Mutating an antibody against a sulfur carrier subunit

The antibody covers a patch of strands and loops on the molybdopterin synthase sulfur carrier subunit of a Pseudomonadota bacterium. This surface mixes hydrophobic and polar side chains and runs out along the C-terminal tail. All structures and binding effects described here are computed, and none is measured.

Target sequence: MMGKVNVRFFANLKDLAGTDSLDFEIKDNMTVKEFVSKLLNELPALKAMMEQRRVFISINQEMAQNDDIIKDGDEIGLLPPFSGG

Starting antibody Fv: VH: EVQLQESGPSLVKPSQTLSLTCSVTGDSVASNSWSWIRKFPGNKLEYMGYILSSGIIYYHPSLKSRISITRDTSKNQHYLQLSSVTTEDTATYYCANLELDYWGEGTLVTVSA VL: DIVLTQSPATLSVTPGDSVSLSCRASQSVDNRLHWYQQKSHESPRLLIKYATQSVSGIPSRFSGSGSGTDFTLSINSVETEDFGMYFCQQSFTVSPTFGGGTKLEIK

The predicted pose of the binder on its target:
């Protein structure tokens, strides 16, 4: 069974993705960790950066953990790790 | 220079909602990310949560059912609400920026019948 | 959550002594480990950022070392103004955490 989420890219991730957002197909009971893995396989421009650095994920405007579940209709944010000195 | 000032009640009764305001001067609340931290008796610090400049929020899992962090960019303020308080919520509450290099003075909140 | 274990819990020293405070993370936090000082009735003050980086306005007697899981804050020749609490804090994950603190007190 398939669902759909809207993925928003923040900061420099917009340039790497070539868009501010996109719709992305998901399966039932997909974890954040599984979602990131699937997304990187489908968006190779992001893969090199994300393999070198962690990315943070938000679900519906709230920061998420790897084991959190993504559901049909969610808004998923991709954020780079917090910058700064 | 960035300055932060906490304001709110110093005494709250159990089961009530604790509401605190952080007033920011020297920078824009809208363009930055902000945090709430508390210090318990016994010198234990807890990172309660933050709000990013994008509006994305983090809450500590132990507080998630009773915490709210919001902002009002027109007043250049951000806010903490903690509902259903108990005496275990007695602490000094600090607002700070996300990176924790600017801190407010802190405000002691006592939860007591 | 990443647990930061600070040791010792209390360190009693005489002004002029040099000391080292330990912070051990339950998993790697790379260099995303920061040190704070908190004196009685004051707000915390950032001393060292990103494990080793100096902070403007902090005396040079404070230095940091380590990466991954093991971190040290060093104070070369403790001054009377240095007594108080010291905390480490990690910013590696979306869920920042503090260590339990080390109290630096006069012997």
């Amino acid at each position: 069974m398939m669902g759909k989420v809207n993925v928003r890219f923040f900061a420099n991730l917009k340039d790497l993705a070539g868009t501010d957002s996109l719709d992305f197909e998901i399966k039932d009971n997909m974890t954040v960790k599984e979602f990131v893995s699937k997304l990187l396989n489908e968006l190779p421009a992001l893969k090199a950066m994300m393999e070198q650095r962690r990315v943070f994920i938000s679900i519906n405007q709230e920061m998420a953990q790897n084991d959190d579940i993504i559901k049909d209709g969610d808004e998923i944010g991709l954020l780079p790790p917090f910058s700064g000195g | 220079e960035v300055q932060l000032q906490e304001s709110g009640p110093s005494l709250v009764k159990p089961s009530q909602t604790l509401s605190l305001t952080c007033s920011v001067t020297g920078d824009s609340v809208a363009s930055n990310s902000w945090s709430w931290i508390r210090k318990f008796p016994g010198n234990k610090l807890e990172y309660m949560g933050y709000i990013l400049s994008s509006g994305i929020i983090y809450y500590h899992p132990s507080l998630k059912s009773r915490i709210s962090i919001t902002r009002d960019t027109s007043k250049n303020q951000h806010y903490l609400q903690l509902s259903s308080v108990t005496t275990e919520d007695t602490a000094t509450y600090y607002c700070a920026n996300l990176e924790l290099d600017y801190w407010g003075e802190g405000t002691l909140v006592t939860v007591s019948a | 959550d990443i647990v930061l274990t600070q040791s010792p819990a209390t360190l009693s020293v005489t002004p002029g002594d040099s000391v080292s405070l330990s912070c051990r993370a339950s998993q790697s936090v790379d260099n995303r480990l920061h040190w704070y000082q908190q004196k009685s009735h004051e707000s915390p003050r950032l001393l060292i950022k990103y494990a080793t980086q100096s902070v403007s306005g902090i005396p040079s007697r404070f230095s940091g070392s380590g990466s991954g899981t093991d971190f040290t804050l060093s104070i070369n020749s403790v001054e009377t103004e240095d007594f108080g609490m010291y905390f480490c804090q990690q910013s590696f994950t979306v869920s920042p955490t503090f260590g339990g603190g080390t109290k630096l007190e006069i012997k």

Numbering is sequential along each chain. Antibody residues are marked heavy or light, and all others belong to the target. Each mutant is made from and compared with the baseline, the best design so far.

What happens with heavy I57A and light K49I/Y50R? The mutant is predicted to bind more weakly. Heavy Ala57 keeps the backbone hydrogen bonds to Gln61 and Met63, so the cost probably lies at the target's tail. There, light Ile49 loses the lysine's contact with Gly85, and light Arg50 only grazes Gly84, which the tyrosine both packs against and hydrogen-bonds to.

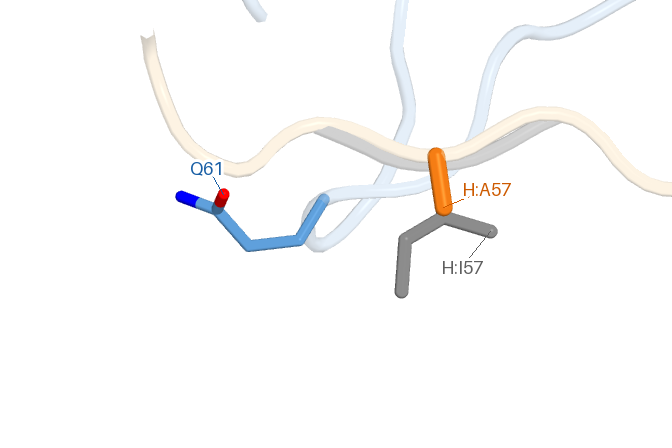
Heavy I57A beside Gln61, with the old side chain gray, the new one orange and the target blue. Throughout, dashed lines are the polar contacts of just the one model drawn; the description keeps to bonds found in a majority of the models.

How does heavy Y50L fare alone? It scores far below the baseline. The tyrosine, in CDR-H2, rests against Met63 and Phe82, whereas leucine hardly reaches Phe82. Light Val94 picks up contact with Phe82, but light Ser95 loses its hydrogen bond to Gln65. Being hydrophobic is apparently not enough at heavy position 50, where the tyrosine's particular shape may matter.

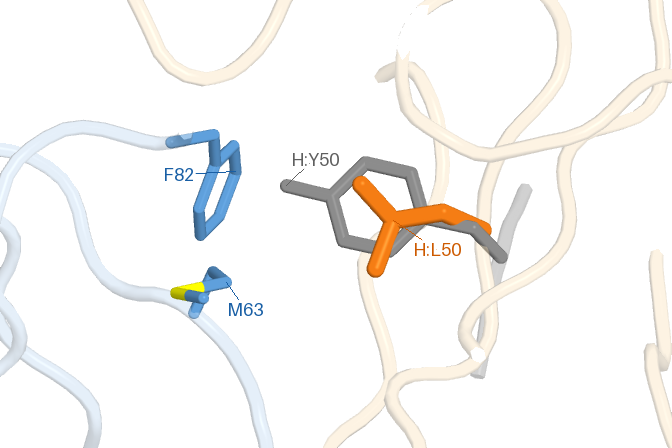
Heavy Y50L with target Met63 and Phe82.

What does heavy D101V do in CDR-H3? Predicted binding is essentially unchanged, and the baseline stays. Neither aspartate nor valine makes lasting contact with the target, which likely explains why removing the charge matters so little.

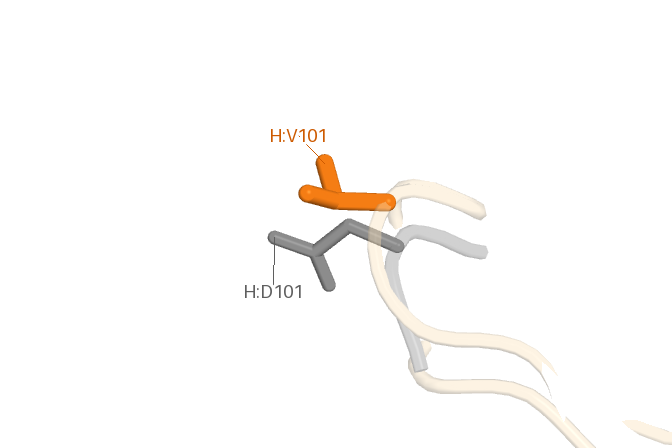
Heavy D101V, with no target residue close enough to draw.

What about heavy L52I/I56P with light Y50V? This mutant scores about level with the baseline and is not kept. Heavy Ile52 still meets Phe82. Heavy Pro56 holds on to Ser58, Gln61, Met63 and Leu79 but gives up Phe10 and Glu62, while light Val50 loses the hydrogen bond and most of the contact with Gly84. The contacts do not explain why these losses are tolerated.

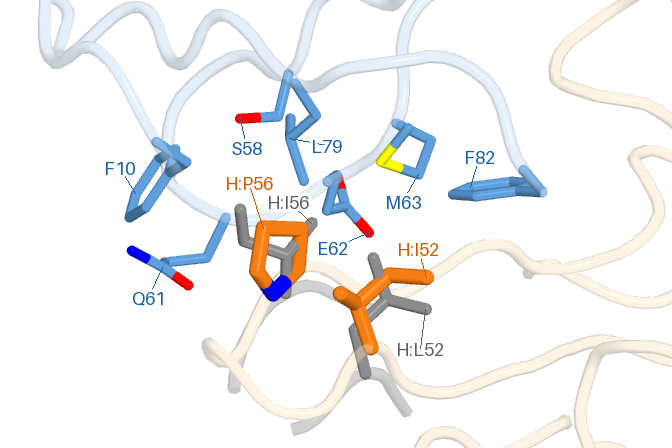
Heavy L52I/I56P among target Phe10, Ser58, Gln61, Glu62, Met63, Leu79 and Phe82.

Where does heavy Y50S/I57V with light Y50F land? Predicted binding is far weaker, and the antibody cannot be placed reliably on the target. Serine removes the ring that lies against Met63 and Phe82, and phenylalanine removes a hydroxyl near Gly84. The missing ring is a plausible cause, given heavy Y50L, but there are no new contacts to inspect.

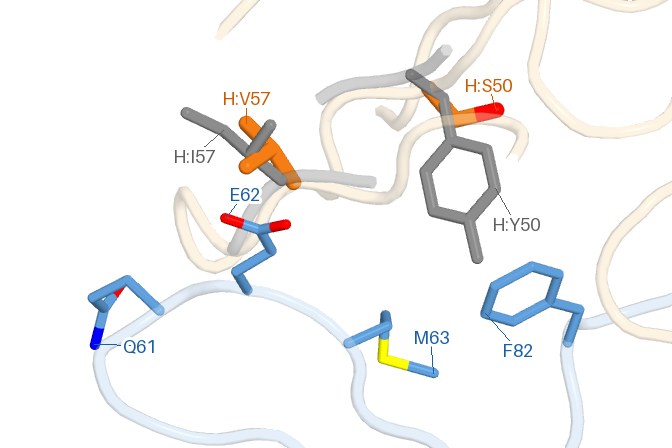
Heavy Y50S/I57V with target Gln61, Glu62, Met63 and Phe82.

What comes of heavy Y50F/G55S/L98F? It scores far below the baseline, again without a dependable model of the complex. Heavy position 50 loses its hydroxyl, heavy Gly55 gains a side chain near Gln61, and heavy Leu98, which lies against Phe82, becomes bulkier. Any of these could disturb the fit.

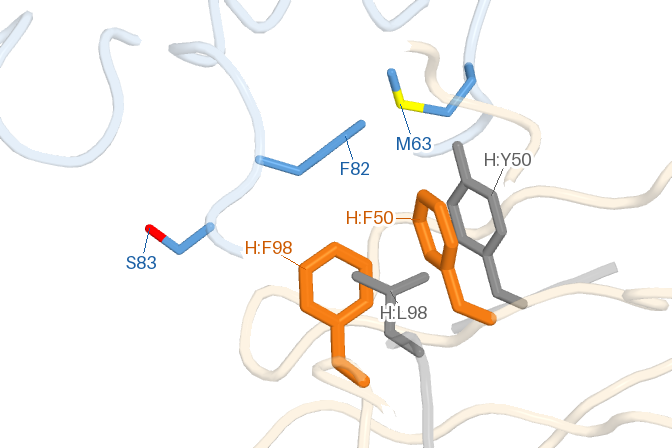
Heavy Y50F/L98F with target Met63, Phe82 and Ser83.

How does light V94Y in CDR-L3 compare? It is predicted to bind more tightly and becomes the baseline. Valine touches Phe56 and Met63. Tyrosine keeps both, extends to Ala64 and Gln65, and hydrogen-bonds to their backbone. The broader cover of an aromatic ring seems to outweigh two losses, the bond from light Ser95 to Gln65 and the contact of heavy Ile56 with Glu62.

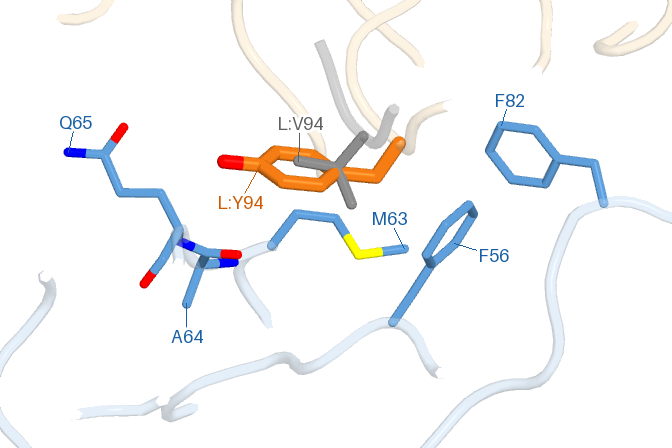
Light V94Y with target Phe56, Met63, Ala64, Gln65 and Phe82.

What follows from heavy Y50W with light Y50F/T93S? Predicted binding is far weaker. Heavy Trp50 still lies against Met63 and Phe82. Light Phe50 stays on Gly84 and Gly85 but lacks the hydrogen bond that tyrosine makes to the Ser83 backbone in this baseline, and light Ser93 loses a glancing contact with Phe82. These modest changes hardly explain so large a drop, though tryptophan's extra bulk may fit poorly.

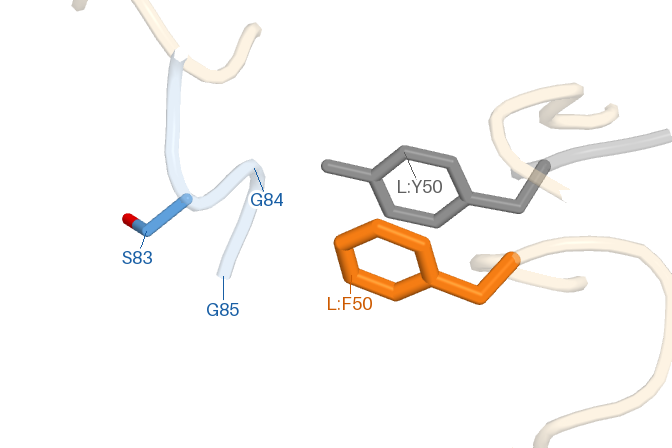
Light Y50F beside target Ser83, Gly84 and Gly85.

What is the effect of heavy S54P/D101E with light F92Y? The mutant scores above the baseline, and all three mutations carry forward. Light Phe92 only brushes Phe56, whereas tyrosine lies against Arg54 and forms hydrogen bonds with it. An aromatic ring with a hydroxyl suits arginine's flat, polar end. Heavy Pro54 touches Phe10 as serine does, and heavy Glu101 stays clear of the target. The Arg54 contact is the likeliest source of the gain, although it is not tested alone.

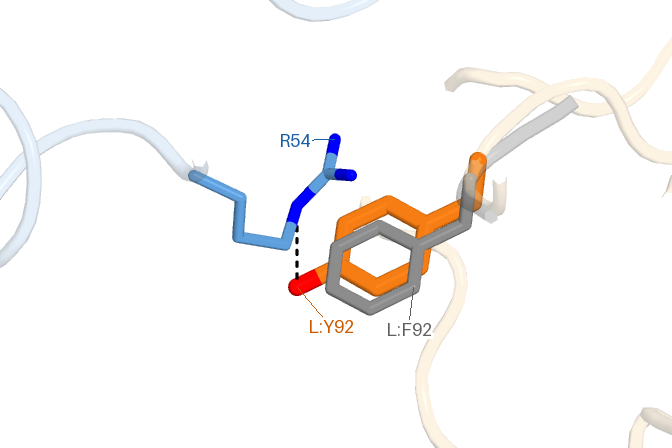
Light F92Y beside target Arg54.

How do the two lysines of heavy S53K/I57K fare? Predicted binding is about the same, so neither is kept. Heavy position 53 has no lasting target contact before or after, and heavy Ile56 regains Glu62. Heavy Lys57 preserves the bonds to Gln61 and Met63, as expected of hydrogen bonds made between backbones.

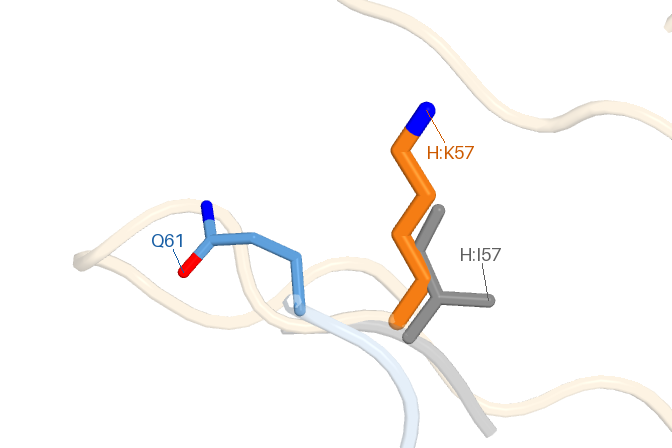
Heavy I57K beside target Gln61.

What about heavy I57N with light Y94F? The pair is predicted to bind more tightly and joins the baseline. Light Phe94 loses the hydrogen bond to Ala64 yet still covers Phe56, Met63, Ala64 and Gln65, suggesting that the ring matters more than the hydroxyl. Heavy Asn57 keeps the backbone pairing, while its neighbours heavy Ile56 and heavy Tyr59 gain contact with Glu62. Either mutation, or both, could supply the benefit.

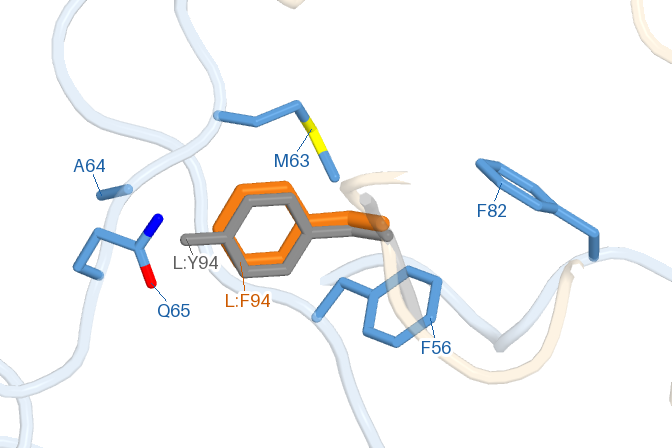
Light Y94F with target Phe56, Met63, Ala64, Gln65 and Phe82.

Where does heavy Y50H/G55E stand? It scores far below the baseline. The smaller, more polar histidine keeps Phe82 but loses Met63. Heavy Tyr59 also leaves Glu62, and light Tyr50 loses its bond to Ser83. A new backbone hydrogen bond from heavy Glu55 to Gln61 evidently cannot compensate, nor can added contact with Phe82 from heavy Leu52 and light Phe94.

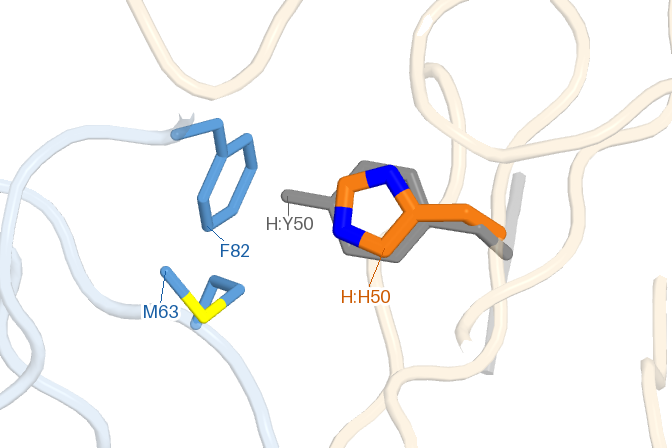
Heavy Y50H with target Met63 and Phe82.

What happens with heavy Y50H/Y59N and light Y50L? Predicted binding is far weaker. Histidine again misses Met63, heavy Asn59 loses Glu62, and light Leu50 only skims Gly84, giving up the tyrosine's hold on Ser83 and Gly85. Heavy Leu52, heavy Glu99 and light His34 gain contacts with Phe82, Gly84 and Gly85, respectively, but these appear a poor substitute for the three tyrosines.

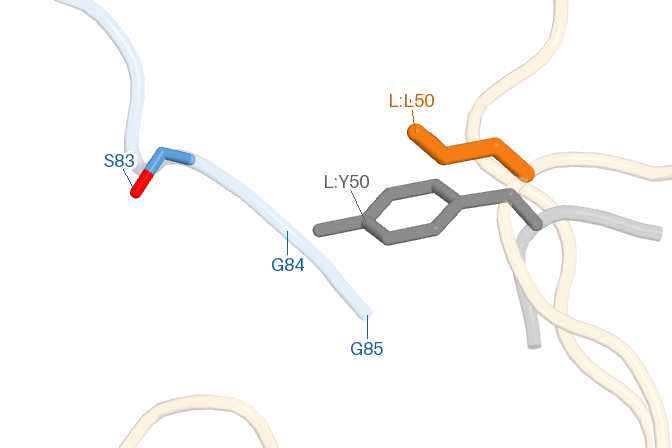
Light Y50L beside target Ser83, Gly84 and Gly85.

How does heavy L52Y with light Y92D compare? It is predicted to bind far more weakly. Heavy Tyr52 presses on Met63, Leu79 and Phe82, which leucine only grazes, and bonds to the Pro80 backbone. Light Asp92, however, loses the interactions with Arg54 despite its complementary charge. Heavy Ile56 also leaves Phe10, and light Arg32 loses its bond to the Phe82 backbone. The cause may be the loss of Arg54, a shift forced by the larger heavy Tyr52, or both.

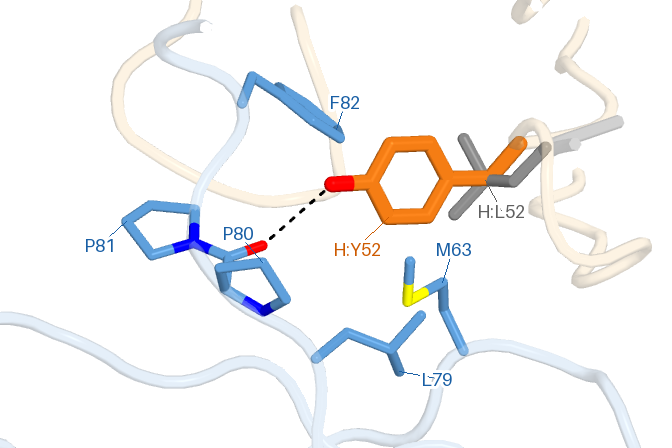
Heavy L52Y with target Met63, Leu79, Pro80, Pro81 and Phe82.

What does light S91F/Y92G/F94D do? It scores far below the baseline and yields no trustworthy bound structure. The mutations add bulk near Phe82, remove the side chain that meets Arg54, and put a charge where a ring covers Phe56 and Met63. Each is a plausible liability, but their effects cannot be separated.

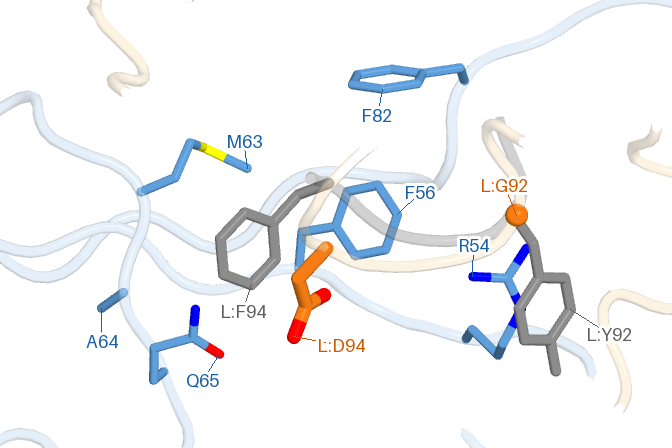
Light Y92G/F94D, laid onto the baseline's pose, with target Arg54, Phe56, Met63, Ala64, Gln65 and Phe82.

The best design overall carries heavy S54P/I57N/D101E and light F92Y/V94F. It is predicted to bind far more tightly than the starting antibody, and its interface is modelled with confidence.

Final antibody Fv: VH: EVQLQESGPSLVKPSQTLSLTCSVTGDSVASNSWSWIRKFPGNKLEYMGYILSPGINYYHPSLKSRISITRDTSKNQHYLQLSSVTTEDTATYYCANLELEYWGEGTLVTVSA VL: DIVLTQSPATLSVTPGDSVSLSCRASQSVDNRLHWYQQKSHESPRLLIKYATQSVSGIPSRFSGSGSGTDFTLSINSVETEDFGMYFCQQSYTFSPTFGGGTKLEIK

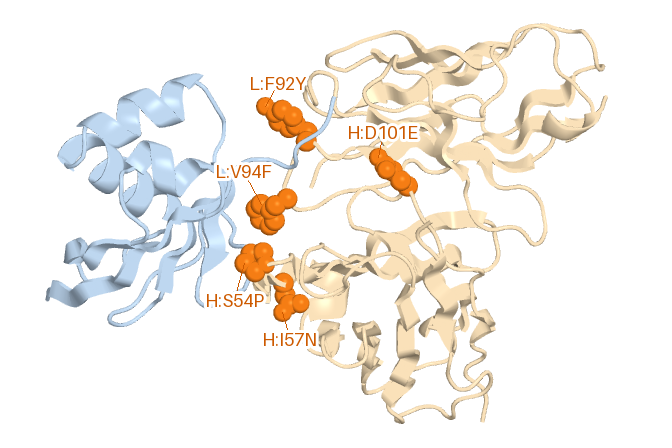
The whole final complex, with the target pale blue, the antibody pale orange and the side chains that differ from the start as orange spheres.

The predictions favor aromatic and hydrophobic side chains around Met63 and Phe82. Heavy Tyr50 spans both, with heavy Tyr58 on Met63 and heavy Leu98 on Phe82. In CDR-L3, they favor a ring at light position 94 to cover Phe56, Met63, Ala64 and Gln65, and tyrosine at light position 92 against Arg54. Heavy Ile56 covers the patch around Phe10 and Leu79, and light Tyr50 holds the tail, although one mutant replaces both without a net cost. Heavy position 57 works through its backbone, which stays paired with varied side chains, and heavy position 101 lies outside the interface.

The clearest thing to avoid is replacing heavy Tyr50: every mutant that does so scores far lower, even with another aromatic residue, though only leucine is tested alone. Stripping the rings from light positions 92 and 94, or putting aspartate there, also looks unfavorable in the combinations tried.